# Fitting a minibinder to an archaeal nucleotidyltransferase domain

How can a small protein hold a surface that mixes exposed backbone, oily side chains and charged groups? Each calls for different chemistry, and covering a polar group without giving it a partner can cost more than the contact returns. The surface here belongs to a polymerase beta nucleotidyltransferase domain-containing protein from Euryarchaeota.

Target sequence: MFEEMINDYVERIKGLDVRGILLFGSVARNDAKEQSDVDILVVASGLPDIKERYGFITVKKPSRIEDIWMTPDELVEMVDAKTGFVVDALLEGRILLDDGTINDARSRLVDSLRRLEAKRLKHGWFIPRDDLRTVIFFD

Starting binder: GELKVYMFVFTLDPSNPEDYRKLGEGFKEFLEVARSLGFEIASEPLVVIVPDPPRQKPTATVYIAAIFERI

Backbone model:
Amino acid sequence: MFEEMINDYVERIKGLDVRGILLFGSVARNDAKEQSDVDILVVASGLPDIKERYGFITVKKPSRIEDIWMTPDELVEMVDAKTGFVVDALLEGRILLDDGTINDARSRLVDSLRRLEAKRLKHGWFIPRDDLRTVIFFD
Amino acid sequence: GELKVYMFVFTLDPSNPEDYRKLGEGFKEFLEVARSLGFEIASEPLVVIVPDPPRQKPTATVYIAAIFERI
Repeated sequence: MFEEMINDYVERIKGLDVRGILLFGSVARNDAKEQSDVDILVVASGLPDIKERYGFITVKKPSRIEDIWMTPDELVEMVDAKTGFVVDALLEGRILLDDGTINDARSRLVDSLRRLEAKRLKHGWFIPRDDLRTVIFFD
Repeated sequence: GELKVYMFVFTLDPSNPEDYRKLGEGFKEFLEVARSLGFEIASEPLVVIVPDPPRQKPTATVYIAAIFERI
């Protein structure tokens, strides 16, 4: 059920300037229910500013597909900020298409979490920091 | 006593009531992990909530950090 929907969506978007496509969330964890959303991260170059992005990205899709579109630079920025859904997606996700951009981001994250001695919680993450300043620098 | 900075990170869907319960449970576990390492909270927490990239189903990342002191 999910696989056909996913494959159709990937075929529809891969003709755009896409660098990578990552399936994440409950479907990628193999704990999805019949009503579960299908969470997909799409990494693409040349995306418009966030305010205009969804007007630019009007690919027809089933309503159950929750797609998140970002540039490679945005992906790296979120990895460095330890944005929770990105951390989970890169560690648990299944790569559907990748020119190396997603794999490089995953490696960067794994190295960072190991160096920081981060611990996975049932809900969220425990991350040691050098100081409080590293929490507030997201730009 | 020795001081450490620990940060809790959690992604929240504000429209999903279950996520608020998970946030609380996650933060409780965060404090328990720190205590198991010999540390207890020693400052007011810094709470930062950052909207994730816009999409049809908005979420936000919650960061809670504090100074912890060795027990």

All structures and binding changes here come from computer prediction, and none from the lab.

The 71-residue binder pairs its first strand with the target's backbone from Trp125 to Arg129. Its first helix covers target Phe126, and a loop reaches toward target Tyr54 and Phe85. Each trial makes replacements in the incumbent, the best binder so far.

## Around the loop, sheet and helix

What does P54R+Q56L+Y63M do? In the binder's loop, Pro54 rests on target Ile50 and Tyr54, and Gln56 also touches Tyr54. On the fourth strand, binder Tyr63 meets target Phe138 and hydrogen-bonds to the Ala81 backbone. The set is predicted to be neutral. Arg54 forms salt bridges with target Glu74 and Glu77, Leu56 finds target Ile50, Met70 and Met78, and Met63 keeps nonpolar contacts but loses the hydrogen bond. Gains and losses may cancel.

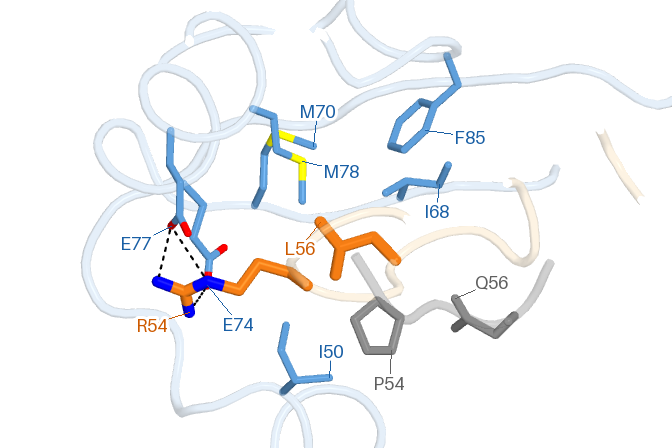
Q56L and P54R near target Ile50, Met70, Glu74, Glu77 and Met78, with the old binder laid onto the new pose, old side chains gray, new ones orange and target residues blue. Each close-up shows one of several predicted models, with close polar atoms joined by dashes; the text goes by what most predictions agree on, which may be fewer bonds.

How does V9W+F30V+K57R fare? Binder Val9, on the paired strand, touches target Ile127, helical Phe30 lies on target Phe126, and loop residue Lys57 pairs with target Asp37. Predicted affinity is lower. Trp9 reaches further, to target Lys82, Val87, Leu113 and Phe138, Val30 still meets Phe126, and Arg57 switches to target Asp39. Crowding by tryptophan or the loss of the phenylalanine ring could be responsible, but neither is tested alone.

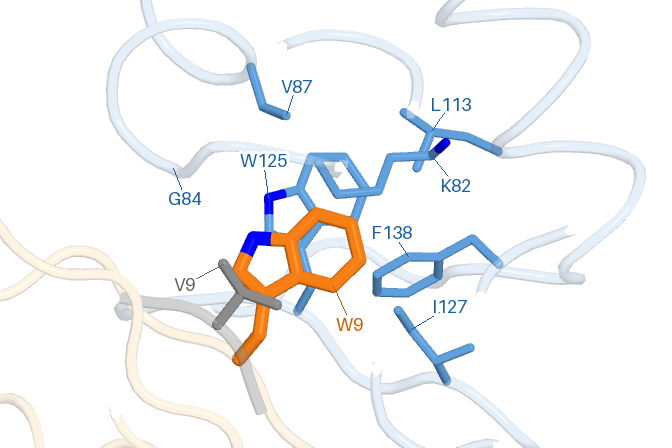
V9W among target Lys82, Val87, Leu113, Trp125, Ile127 and Phe138.

Does V50N matter, given that binder Val50, on the third strand, has no lasting contact with the target? It is predicted to be neutral. Asparagine finds no partner either, which probably explains the indifference.

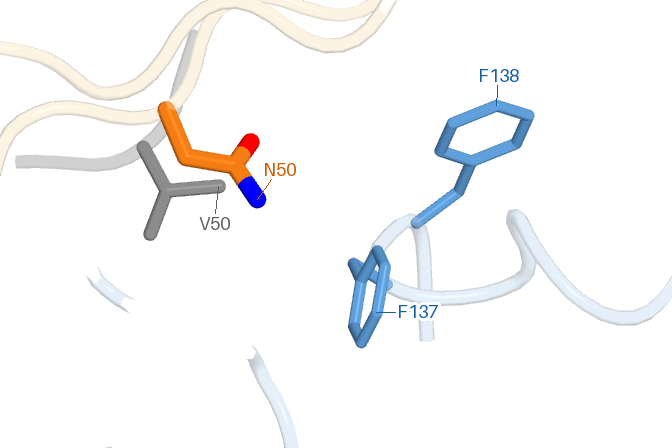
V50N near target Phe137 and Phe138.

What about V33A, which shortens a binder helix residue lying against target Lys119 and Phe126? Predicted affinity is essentially unchanged. Alanine keeps the Phe126 contact and gives up Lys119, suggesting that the latter adds little.

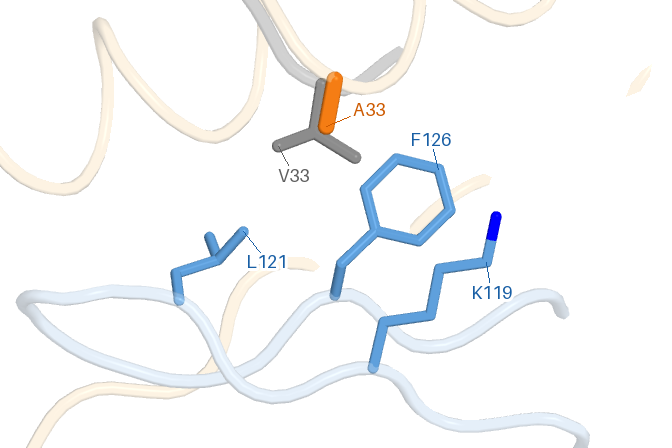
V33A beside target Lys119, Leu121 and Phe126.

## The loop and the strand edge

What happens with Q56R, where the binder's glutamine touches only target Tyr54? Predicted affinity is higher, and this design becomes the incumbent. Arginine forms a salt bridge with target Glu66 and a hydrogen bond to the target's Ser63 backbone. Pairing opposite charges apparently outweighs the nearness of the target's positive Lys61.

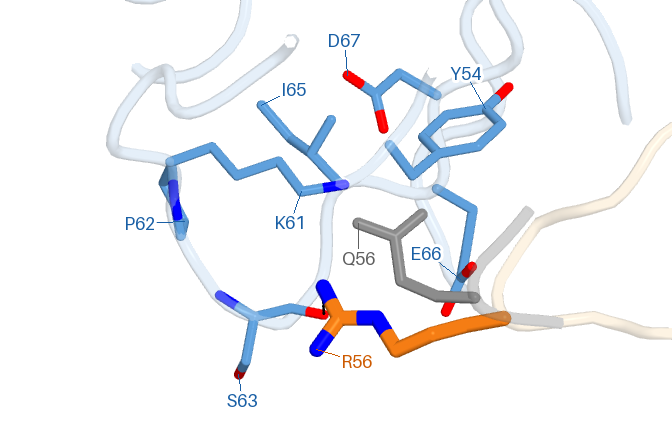
Q56R with target Tyr54, Lys61, Ser63, Glu66 and Asp67.

On the binder's first strand, Thr11 hydrogen-bonds to the backbone of target Phe85, so how does T11S compare? The replacement is predicted to be neutral. Serine touches target Gly84 and loses that bond, which therefore seems dispensable.

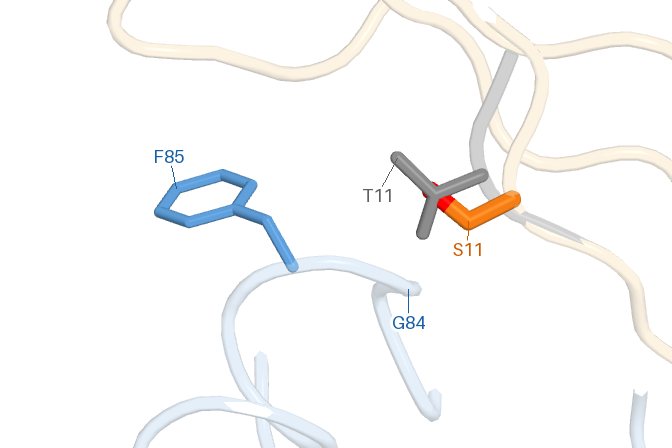
T11S beside target Gly84 and Phe85.

What follows from R56H, applied to the binder arginine that pairs with target Glu66? It is predicted to be deleterious. Histidine hydrogen-bonds to target Tyr54 and touches Ile68, but the salt bridge is gone. A shorter, mostly uncharged side chain is probably a poor match for the acidic patch.

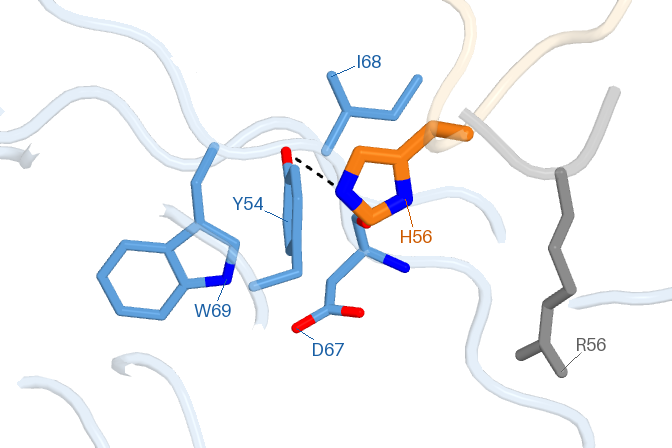
R56H near target Tyr54, Asp67, Ile68 and Trp69, with the old binder laid onto the new pose.

## The sheet and its neighbors

How does the binder respond to M7Q+V9I+R56K? Met7 lies against target Ile127, Arg129 and Val135, Val9 against Ile127, and Arg56 against Glu66. Predicted affinity stays about level. Gln7 hydrogen-bonds to target Arg129, Ile9 adds target Lys82, and Lys56 remains beside Glu66. Preserving both the backbone pairing and the loop's positive charge may be why so little changes.

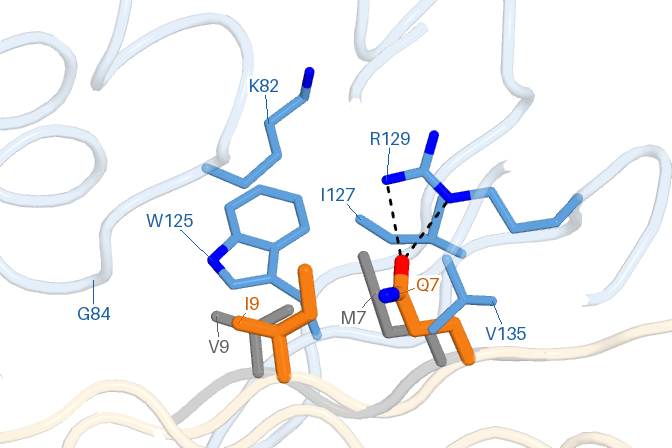
M7Q and V9I with target Lys82, Trp125, Ile127, Arg129 and Val135.

Does L12F make a difference at a first-strand position with no steady hold on the target? It is predicted to be neutral. The ring makes no lasting contact either, so its extra bulk presumably goes unused.

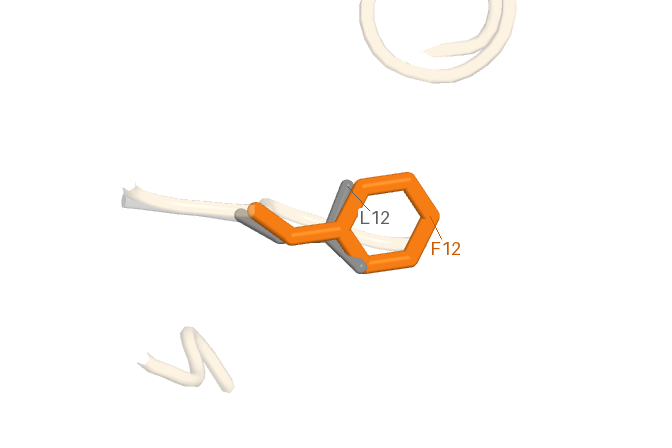
L12F, with no target residue close enough to draw.

What comes of M7A+T11S+P14K? Binder Met7 again starts against target Ile127, Arg129 and Val135, Thr11 bonds to the target's Phe85 backbone, and Pro14 sits in a loop without a regular partner. The combination is predicted to be beneficial, and all three replacements enter the incumbent.

Ala7 keeps its backbone bond to Ile127 and its contact with Arg129, Ser11 touches target Gly84, and Lys14 engages nothing steadily. Binder Tyr63 now reaches Val135, perhaps using room that methionine vacates. T11S alone is predicted to be neutral, but the credit cannot be assigned to either other replacement individually.

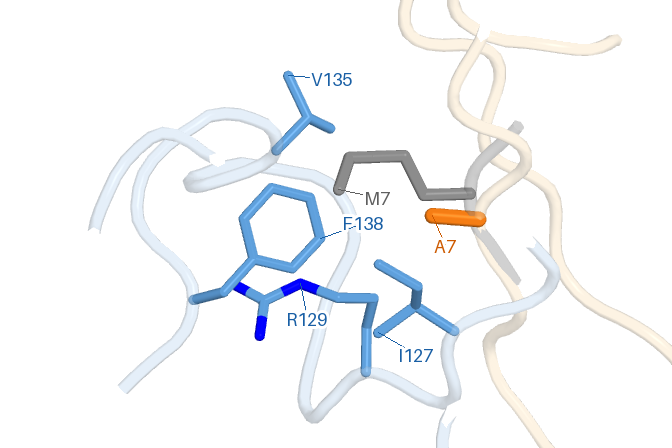
M7A near target Ile127, Arg129, Val135 and Phe138.

Consider Y63E: what happens when glutamate replaces the binder tyrosine that bonds to the target's Ala81 backbone and nestles against Val135, Ile136 and Phe138? Predicted affinity is much lower. Glutamate gains a salt bridge with target Arg129, but of the old contacts only Val135 survives. The ion pair probably cannot repay the lost packing and the cost of placing a charge among oily groups. Methionine, tolerated here in an earlier combination, is at least nonpolar.

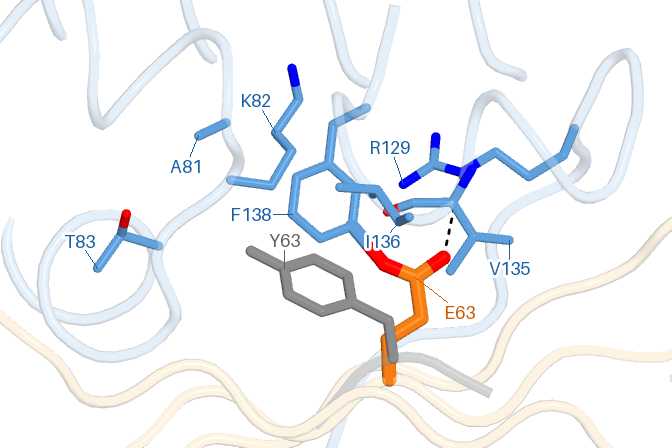
Y63E with target Ala81, Arg129, Val135, Ile136 and Phe138.

## The loop and its flanking strands and helix

Where does Y6I+V33M+R56Q lead? Binder Tyr6, on the paired strand, covers target Phe126 and Pro128, Val33 meets Lys119 and Phe126, and Arg56 now pairs with both Glu66 and Asp67 of the target. The set is predicted to be deleterious. Ile6 and Met33 keep the old partners, with Met33 adding target Leu121, while Gln56 forms no salt bridge. The lost charge is a plausible cause, given the earlier Q56R result, though the other replacements may contribute.

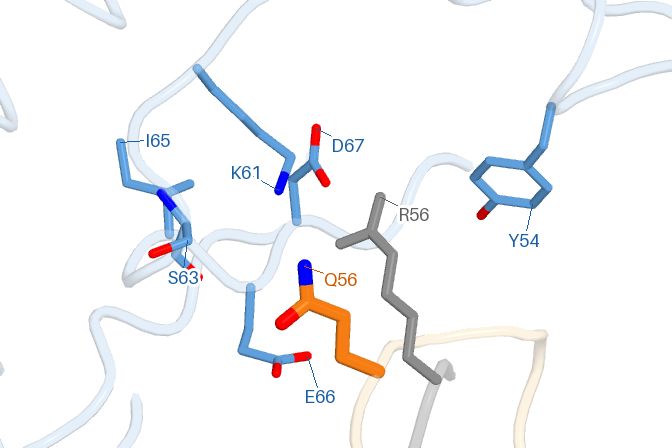
R56Q near target Tyr54, Lys61, Glu66 and Asp67.

And I49V, at a third-strand binder position that makes no persistent target contact? Predicted affinity hardly moves. Valine also stays clear of the target, and it likely suits a strand just as well.

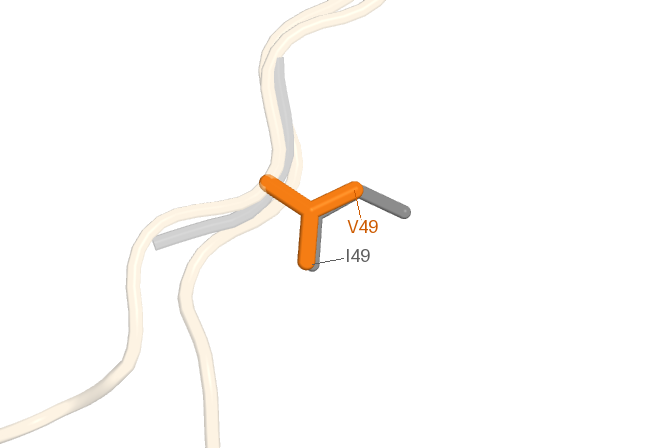
I49V, with no target residue near enough to show.

What is the effect of E25I+E29F+R56H? On the binder's helix, Glu25 only grazes target His123, while Glu29 touches Leu121 and bonds to the Lys122 backbone. Binder Arg56 holds the two target acids. Predicted affinity is lower. Ile25 and Phe29 merely brush the target, and His56 touches Glu66 without a salt bridge. R56H is already predicted to be deleterious alone, so the helix replacements need not be at fault.

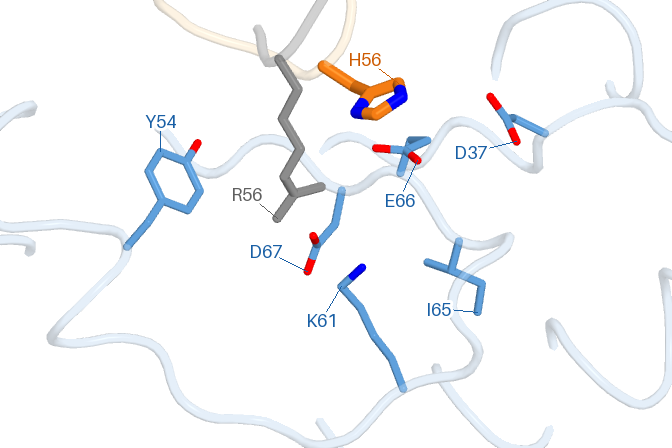
R56H near target Asp37, Tyr54, Lys61, Glu66 and Asp67.

How does R56K do by itself, in place of the binder arginine bridging target Glu66 and Asp67? It is predicted to be neutral. Lysine retains the Glu66 salt bridge, suggesting that a positive charge on a long side chain matters more than arginine's particular shape.

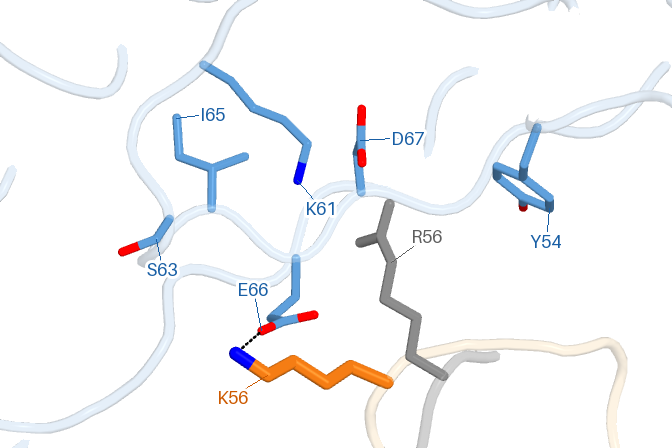
R56K with target Tyr54, Lys61, Glu66 and Asp67.

In the incumbent, binder Pro54 touches only target Ile50, so what does P54V bring? Predicted affinity is higher, and the replacement is carried forward. Valine fits among target Ile50, Ile68, Met78 and Phe85, and its backbone hydrogen-bonds to target Tyr54. Removing proline's ring may let the loop settle into this oily hollow. The arginine tried here earlier reaches toward acidic residues instead.

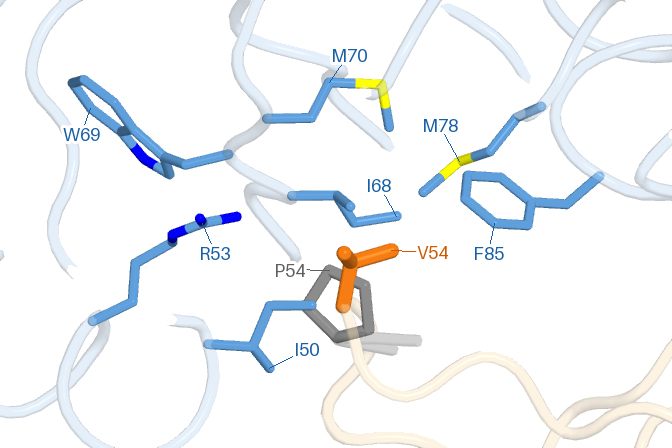
P54V among target Ile50, Ile68, Met70, Met78 and Phe85.

What does T61D do on the binder's fourth strand, where threonine lies against target Thr83 and bonds to the Gly84 backbone? It is predicted to be deleterious. Aspartate keeps both contacts, so they do not explain the result. Partly burying a charge may be costly, and elsewhere binder Val9 loses target Ile127 while binder Lys57 loses its salt bridge to target Asp39.

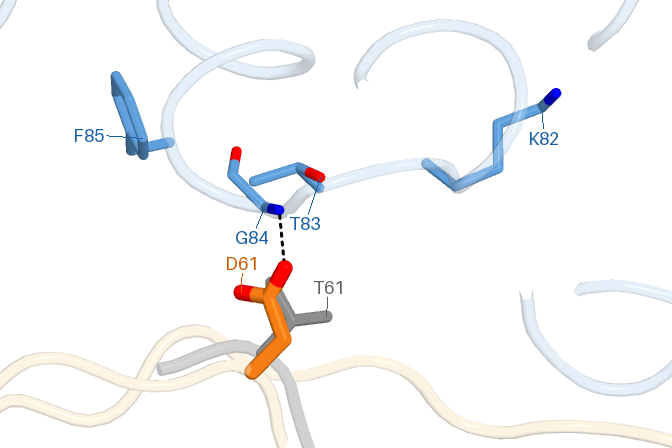
T61D beside target Lys82, Thr83, Gly84 and Phe85.

## The whole interface

The best design carries M7A+T11S+P14K+P54V+Q56R. Its predicted affinity is far higher than that of the starting binder, and its interface is modelled with confidence.

Final binder: GELKVYAFVFSLDKSNPEDYRKLGEGFKEFLEVARSLGFEIASEPLVVIVPDPVRRKPTATVYIAAIFERI

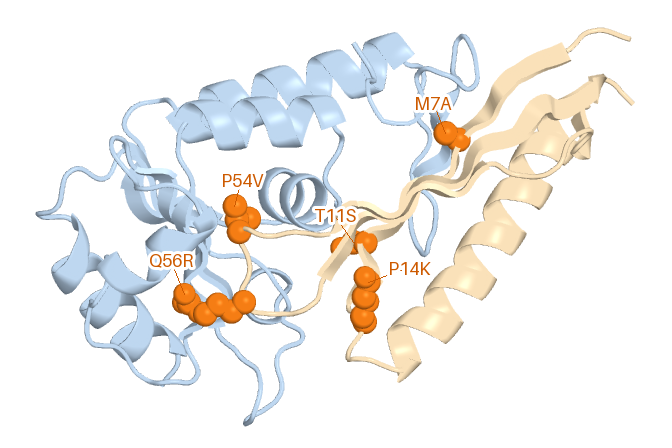
The final complex, with the target pale blue, the binder pale orange and the side chains that differ from the start as orange spheres.

The predictions favor a binder that keeps positions 5, 7 and 9 paired with the target's backbone at Arg129, Ile127 and Trp125, where alanine suffices at position 7. Binder Tyr6, Phe30 and neighboring nonpolar helix residues cover target Phe126. Position 63 suits a large, uncharged side chain such as tyrosine against target Val135, Ile136 and Phe138.

In the binder's loop, the predictions favor valine at position 54 for the hydrophobic hollow and arginine or lysine at 56 for target Glu66 and Asp67. Binder Arg55 and Lys57 extend this charge pairing to target Asp37 and Asp39. They disfavor histidine or glutamine at binder position 56, aspartate at 61 and especially glutamate at 63, while the replacements tried at positions 12, 49 and 50, which lack steady target contact, make little difference.